User: The target is interleukin-6, with this sequence: MHLFLELHLALCVLSLVSPAPIQEPWKDMQDPEFQEAVESGHSLIRKILDDITELHNLWIPKGLSLDKKDSSKLKFLKTHLNLPEAPAIKPLSDSFTLGACLSQIATGLKLHQTLLTVVSKLSPAKSEMVDGLLCDIRDLLLQVRKMQDLKNLLSKPEPQPVSESQLEETLAPKLSDEYKKHVAAHLTLLQLRDFSQEVSRTFRSMTVPSNSGN

The starting minibinder is: MDIEKIEEAMRELLEEGGEEAAEKAYAKPFVRLLKAQKQEPNEETKKKIEELEEIIDAIEKVFDEYEEEKEEQ

This is the structural model for those sequences.
Amino acid sequence: MHLFLELHLALCVLSLVSPAPIQEPWKDMQDPEFQEAVESGHSLIRKILDDITELHNLWIPKGLSLDKKDSSKLKFLKTHLNLPEAPAIKPLSDSFTLGACLSQIATGLKLHQTLLTVVSKLSPAKSEMVDGLLCDIRDLLLQVRKMQDLKNLLSKPEPQPVSESQLEETLAPKLSDEYKKHVAAHLTLLQLRDFSQEVSRTFRSMTVPSNSGN
Amino acid sequence: MDIEKIEEAMRELLEEGGEEAAEKAYAKPFVRLLKAQKQEPNEETKKKIEELEEIIDAIEKVFDEYEEEKEEQ
């Protein structure tokens, strides 16, 4: 009788301590629902990359290229425009968490949503393509938030994006002619492309092969 | 104005340290191209666009050469 009571109390104590935090990030990323969200996000970012190229071809005349190194021809205007930049996306490691990585992705998506909205308002563009790209960015942000939710990371505060009204107030006086308007559009698409390539690499690193391994 | 004269004028401007002025000189054919692209497509408009694209290519070639020379120094 005494032995059964002590064993029962020991089992109760073990059950009260049982909710250990998840210690293996690889096991967290193997969850099928999380992997589905990552694959959906990766598909969206690849579409965004294709749409950036197509929009650039329609919006930006020859002479400004997504594939060329920035040159002295834009040095002074780039400095003057001073477009807001997204944070670099750090790779997952023992010292950099999935939560921080997803937060950096979300912050950059929100920034480019704001930037593209403001620049397209101040610069002539085909509104249908810009609206389509903004919808894809919104849908990707929803997938990132789903990834965060699946890992109980959604309650963490994210950095506030630059206000649309503040950004417009700052940029509108700087976009005084058609050249400056198109350079701002070019730089926005270039920055979004570079950011999107980082996001694509990050999602690839989160993907678990779906083969039936041994 | 021909392509070789445009290239030489741009080289001289950049060699004299006029980077801001060279950037502004690049803006002019860029704006003309934008205006031409808004016109109704026809044979004359296409030829005008092609000529402006050649001017822009020439200017970009000079900027590329200038950047390479700066990196070697």

Reply: Every structure and binding outcome here comes from computational prediction; none is measured in an assay.

User: Does p.Glu23Gln in the binder hurt its predicted binding?

Reply: Yes, it hurts badly. Glu23, in the binder's second helix, lies against target Lys73, Leu74 and Phe76 and hydrogen-bonds to the backbone of Phe76 and Leu77. With glutamine, no reliable complex is predicted. A charged carboxylate probably suits those backbone NH groups better than a neutral amide does. The starting design remains the baseline.

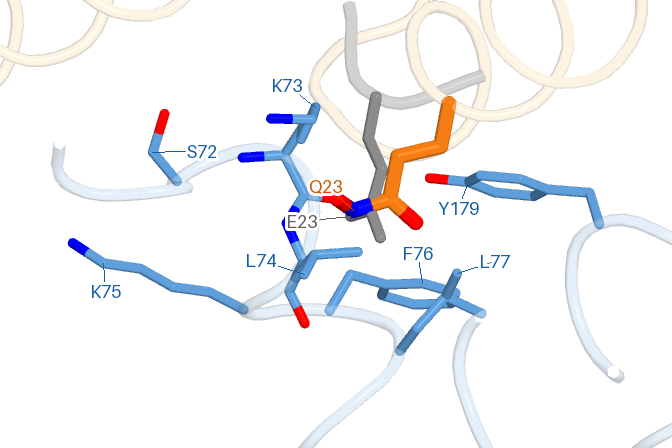
The p.Glu23Gln change near target Lys73 to Leu77, with the old side chain gray, the new one orange and target residues blue. Only one of the repeated predictions is pictured each time, with dashes for its possible hydrogen bonds; the discussion ignores those that don't recur across predictions.

User: Could p.Glu19Lys with p.Ala27Gln give a tighter hold on the target?

Reply: No, the predicted hold is far looser, with no dependable placement of the binder. In the second helix, Glu19 forms a salt bridge with target Lys75 and touches Phe76, while Ala27 sits against target Tyr179. Lysine may repel Lys75 and glutamine may crowd Tyr179, but the two effects cannot be separated.

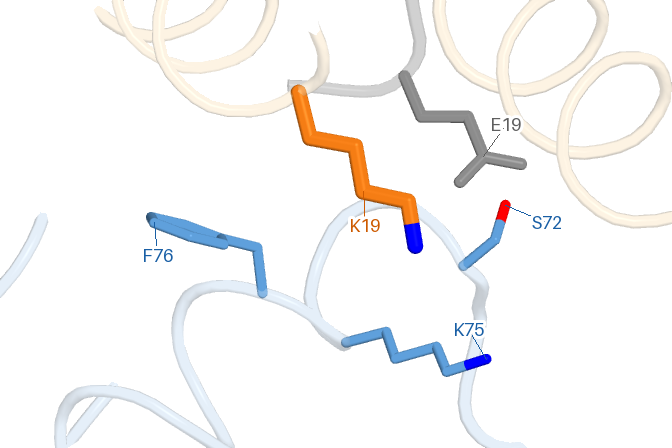
The p.Glu19Lys change beside target Ser72, Lys75 and Phe76.

User: Is p.Tyr26Phe harmful or helpful to the complex?

Reply: Very harmful, the prediction says. Tyr26, also in the second helix, rests against target Lys73 and Tyr179 and hydrogen-bonds to the backbone of Gly63. Phenylalanine keeps the ring but lacks the hydroxyl, and the binder finds no convincing position. That hydroxyl probably anchors it to the target loop.

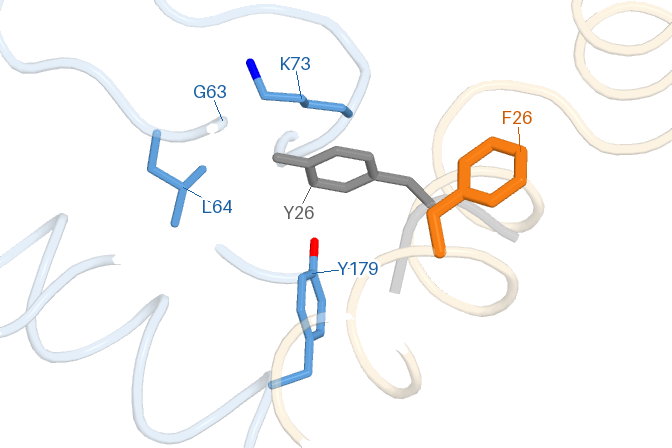
The p.Tyr26Phe change overlaid on the baseline complex, near target Gly63, Leu64, Lys73 and Tyr179.

User: In the computational model, does p.Glu60Asn tighten or loosen the complex?

Reply: It tightens the modelled complex. Glu60, in the third helix, touches target Gly63 and forms salt bridges with Lys68 and Lys73. Asn60 trades these for hydrogen bonds to Lys73 and the Gly63 backbone. The shorter amide, able to both donate and accept, seems to fit this loop better. This variant becomes the baseline.

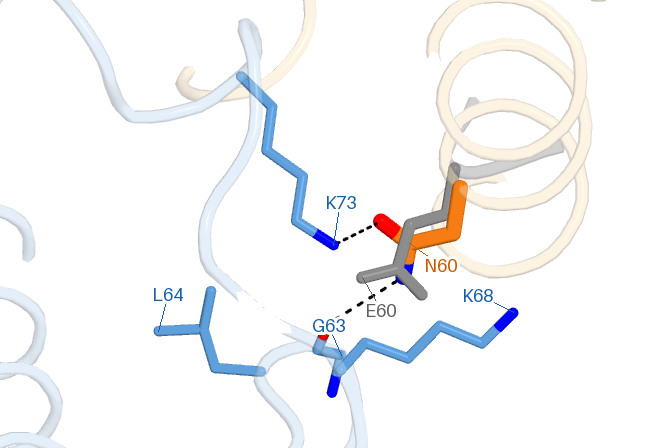
The p.Glu60Asn change among target Gly63, Leu64, Lys68 and Lys73.

User: How would you describe the impact of p.Glu23Gln on this new baseline?

Reply: Negative for predicted binding, most likely. Glu23 now hydrogen-bonds to the backbone of target Lys75, Phe76 and Leu77. Gln23 keeps the Phe76 bond and adds one to the Ser72 backbone, but loses Lys75 and Leu77. Binder Glu67 also gains a bond to target Ser71, evidently too little to compensate. Glu23 stays.

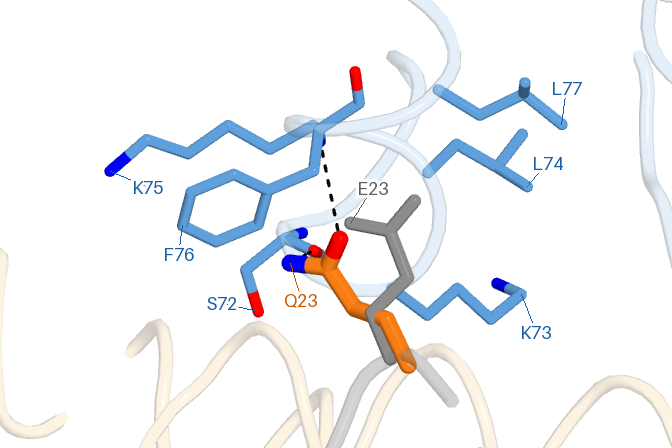
The p.Glu23Gln change along target Ser72 to Leu77.

User: Does p.Glu23Tyr hurt binding?

Reply: Yes, predicted binding suffers severely, and no trustworthy arrangement emerges. Tyrosine offers more surface to target Phe76, but its bulky, neutral ring probably cannot replace the carboxylate along the backbone from Lys75 to Leu77.

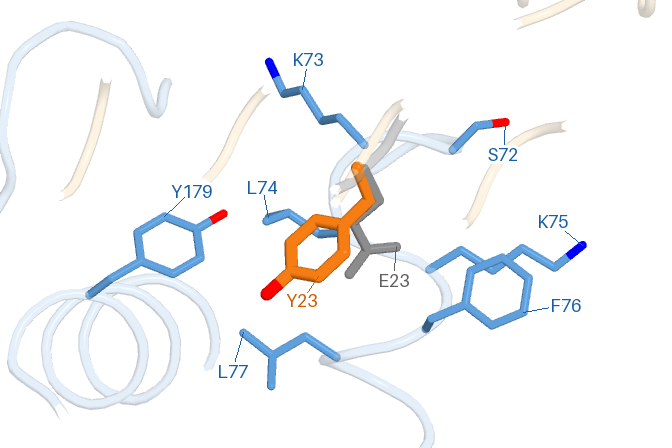
The p.Glu23Tyr change overlaid on the baseline complex, near target Ser72 to Leu77 and Tyr179.

User: Could p.Glu23Tyr together with p.Ile56Ser give a tighter hold?

Reply: No, a much looser hold is expected. Ile56, in the third helix, only grazes target Gly63, and shrinking it to serine does not restore a credible complex. Tyr23 alone is already damaging, so this says little about position 56.

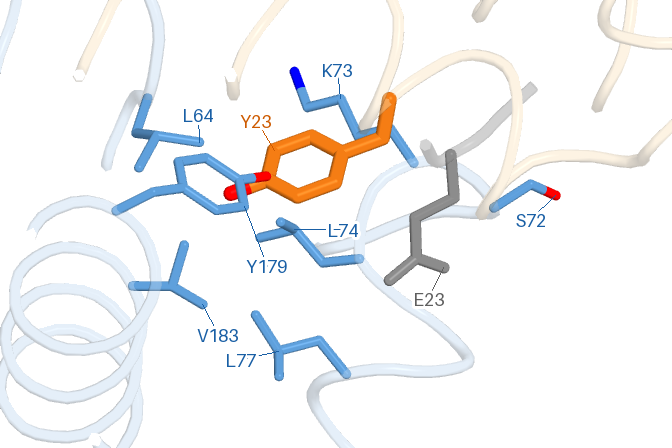
The p.Glu23Tyr change overlaid on the baseline complex, near target Leu64, Lys73, Leu74, Leu77 and Tyr179.

User: Is p.Glu20Val harmful or helpful?

Reply: Strongly harmful in the model. Glu20, in the second helix, leans on target Phe76, and valine does too. Elsewhere, binder Glu23 loses its bond to the target's Lys75 backbone, and binder Glu67 loses touch with Ser71. Valine's branched side chain is less suited to helices and may shift the fit, though the local contact does not explain so large a drop.

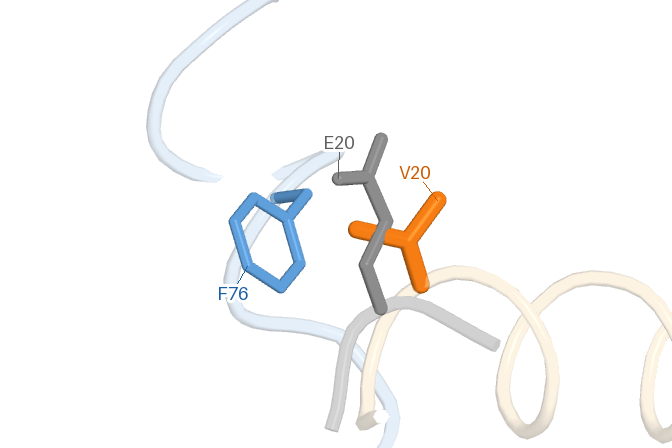
The p.Glu20Val change beside target Phe76.

User: Does p.Glu23Met tighten or loosen the modelled complex?

Reply: It loosens the modelled complex greatly. The binder docks differently, with Met23 against target Phe76, Leu77, His80 and Lys180 and the backbone hydrogen bonds of Glu23 gone. Hydrophobic contact appears to be a poor substitute for them.

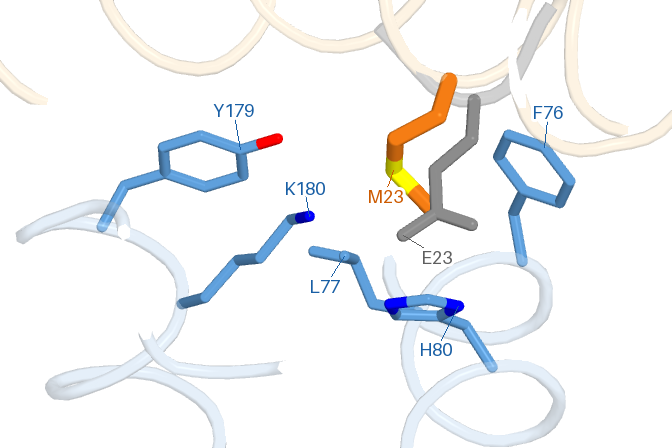
The p.Glu23Met change with the two binders superimposed, near target Phe76, Leu77, His80, Tyr179 and Lys180.

User: How would you describe the impact of p.Val31Asn?

Reply: Negligible for predicted binding, most likely. Val31, in the second helix, touches target Tyr179. Asparagine keeps that contact and adds a hydrogen bond to the Tyr179 backbone, which may only repay the cost of shedding water from its amide. The baseline keeps valine.

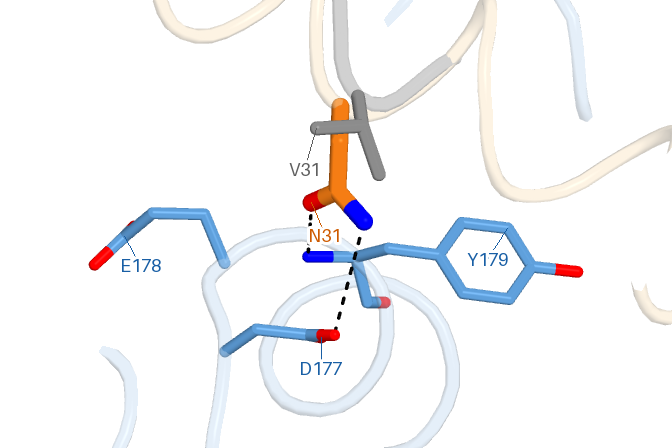
The p.Val31Asn change near target Asp177, Glu178 and Tyr179.

User: Does p.Glu20Val combined with p.Phe63Asp hurt binding?

Reply: Yes, predicted binding falls sharply, and the docking becomes uncertain. Binder Phe63, in the third helix, covers target Ser72 and Lys73. Aspartate could attract the lysine but gives up the ring's broad surface. Since Val20 is very damaging alone, the share due to Asp63 is unclear.

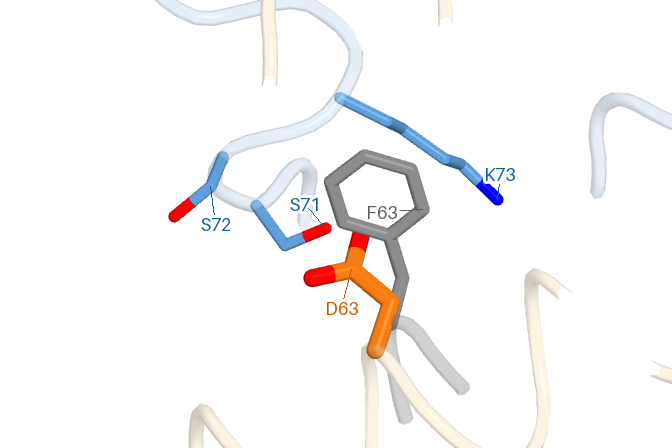
The p.Phe63Asp change overlaid on the baseline complex, near target Ser71, Ser72 and Lys73.

User: Could p.Glu23Leu give a tighter hold?

Reply: No, the modelled hold is far looser, with no well-defined complex. Leucine might seem a natural partner for target Leu74 and Phe76, but its side chain cannot hydrogen-bond. As with the other replacements, losing the carboxylate at the target backbone is the likely problem.

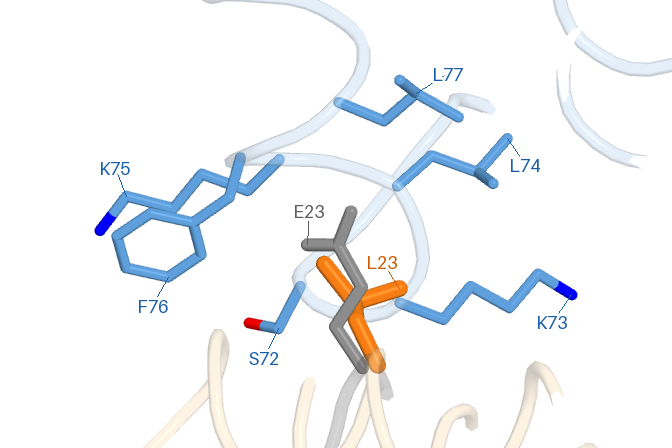
The p.Glu23Leu change overlaid on the baseline complex, along target Ser72 to Leu77.

User: Is p.Glu19Asp with p.Tyr26Trp harmful or helpful?

Reply: Very harmful by prediction, leaving the binder without a reliable position. Aspartate keeps the charge of Glu19 but may fall short of target Lys75. Tryptophan puts a larger ring where Tyr26 meets target Leu64 and Lys73, and lacks the hydroxyl that bonds to the Gly63 backbone. Either or both could be responsible.

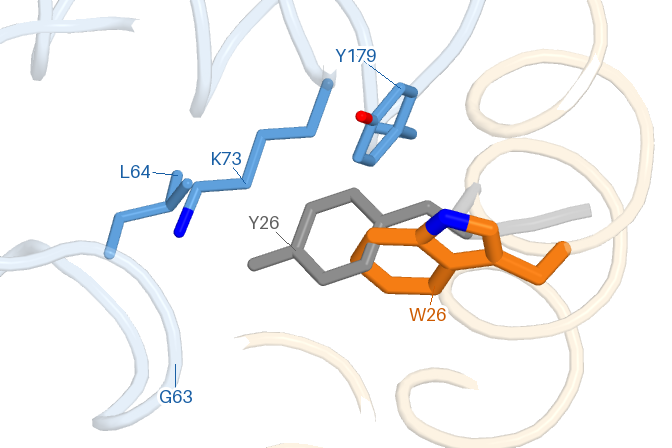
The p.Tyr26Trp change overlaid on the baseline complex, near target Gly63, Leu64, Lys73 and Tyr179.

User: In the model, do p.Val31Ser and p.Glu67Asp together tighten or loosen the complex?

Reply: They tighten the modelled complex. Ser31 only brushes target Tyr179, where valine sits more closely. Asp67, in the third helix, does what Glu67 does, touching target Ser71 and hydrogen-bonding to the side chain and backbone of Ser72. A shorter side chain may hold those bonds with less flexibility to lose, but the contacts do not explain the gain, and neither change can be credited alone. Both join Asn60 in the baseline.

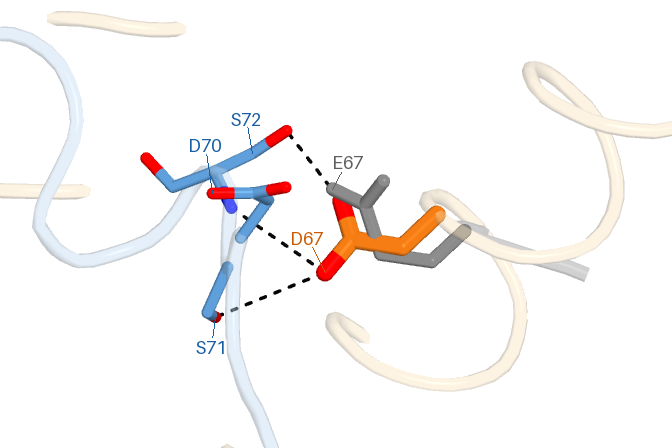
The p.Glu67Asp change beside target Asp70, Ser71 and Ser72.

User: How would you describe the impact of p.Tyr26Phe on this baseline?

Reply: Strongly negative for predicted binding, most likely. Tyr26 lies among target Leu64, Lys73 and Tyr179 and still bonds to the Gly63 backbone. Phenylalanine again yields no convincing complex, which suggests the hydroxyl remains necessary despite the gains elsewhere.

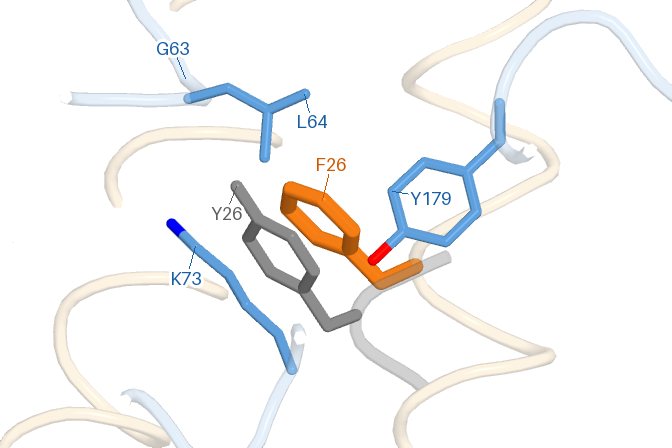
The p.Tyr26Phe change among target Gly63, Leu64, Lys73 and Tyr179.

User: Does p.Glu12Lys hurt binding?

Reply: No, predicted binding is essentially unchanged. Position 12 is in the binder's first helix, and neither residue makes lasting contact with the target, which probably explains why reversing the charge matters so little. The baseline keeps Glu12.

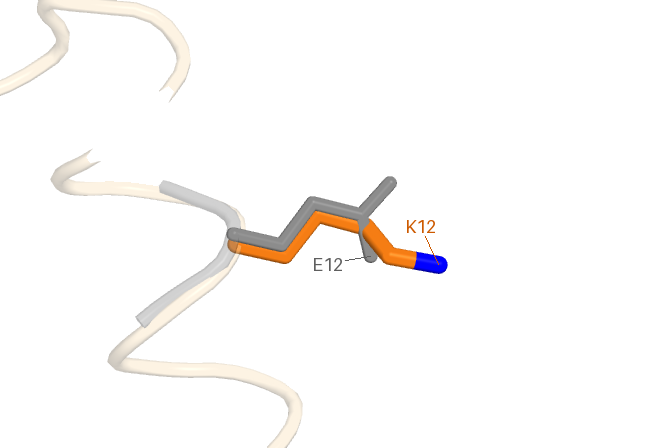
The p.Glu12Lys change, with no target residue close enough to be drawn.

User: Could p.Glu53Arg give a tighter hold?

Reply: No, the expected hold is much looser, and the binder's placement becomes unreliable. Glu53, in the third helix, only lightly touches target Lys62. Arginine brings a long, positive side chain toward that lysine, so repulsion is a plausible cause even though the original contact is faint. Glu53 stays.

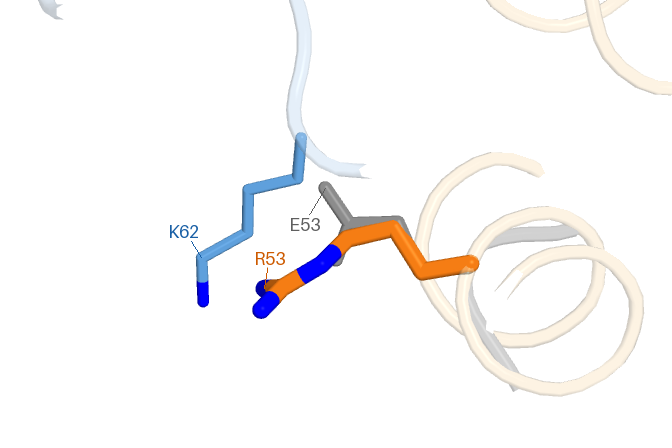
The p.Glu53Arg change overlaid on the baseline complex, near target Lys62.

User: Which design comes out best overall?

Reply: The one carrying p.Val31Ser, p.Glu60Asn and p.Glu67Asp, which is predicted to bind far better than the start, with a confidently modelled interface. Its sequence is: MDIEKIEEAMRELLEEGGEEAAEKAYAKPFSRLLKAQKQEPNEETKKKIEELEEIIDAINKVFDEYDEEKEEQ

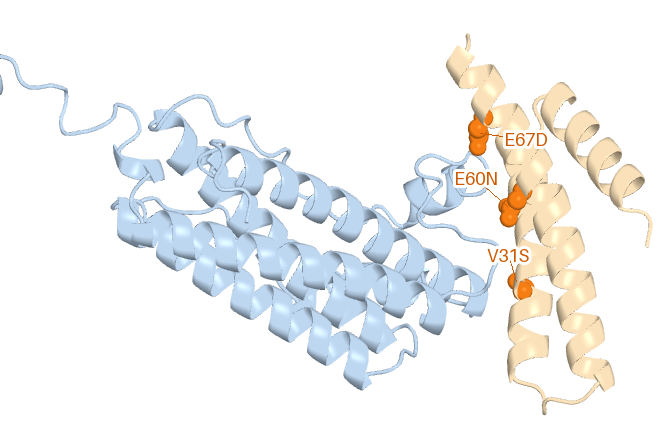
The whole final complex, with the target pale blue, the binder pale orange and side chains that differ from the start as orange spheres.

User: What does this target want from a binder?

Reply: The predictions favor precise hydrogen bonds to the target's loop backbone, delivered from the binder's second and third helices. The clearest needs are glutamate at binder position 23, facing target Lys75 to Leu77, and tyrosine at 26, reaching Gly63. Asparagine is preferred over glutamate at 60, where it meets Gly63 and Lys73. Aspartate at 67, bonding to target Ser72, is favored together with serine at 31.

Around these, binder Glu20 rests on target Phe76, Ala27, Phe30 and Leu34 cover target Tyr179, and Phe63 and Tyr66 lie against target Ser72. Binder Glu19, Lys38 and Asp64 form salt bridges with target Lys75, Glu178 and Lys68, respectively. Apart from Glu20, none of these is changed on its own, so their importance is less certain.

Binder positions 12 and 31 appear tolerant. The predictions argue against neutral or hydrophobic replacements at 23, removing the hydroxyl at 26, valine at 20, and arginine at 53 beside target Lys62.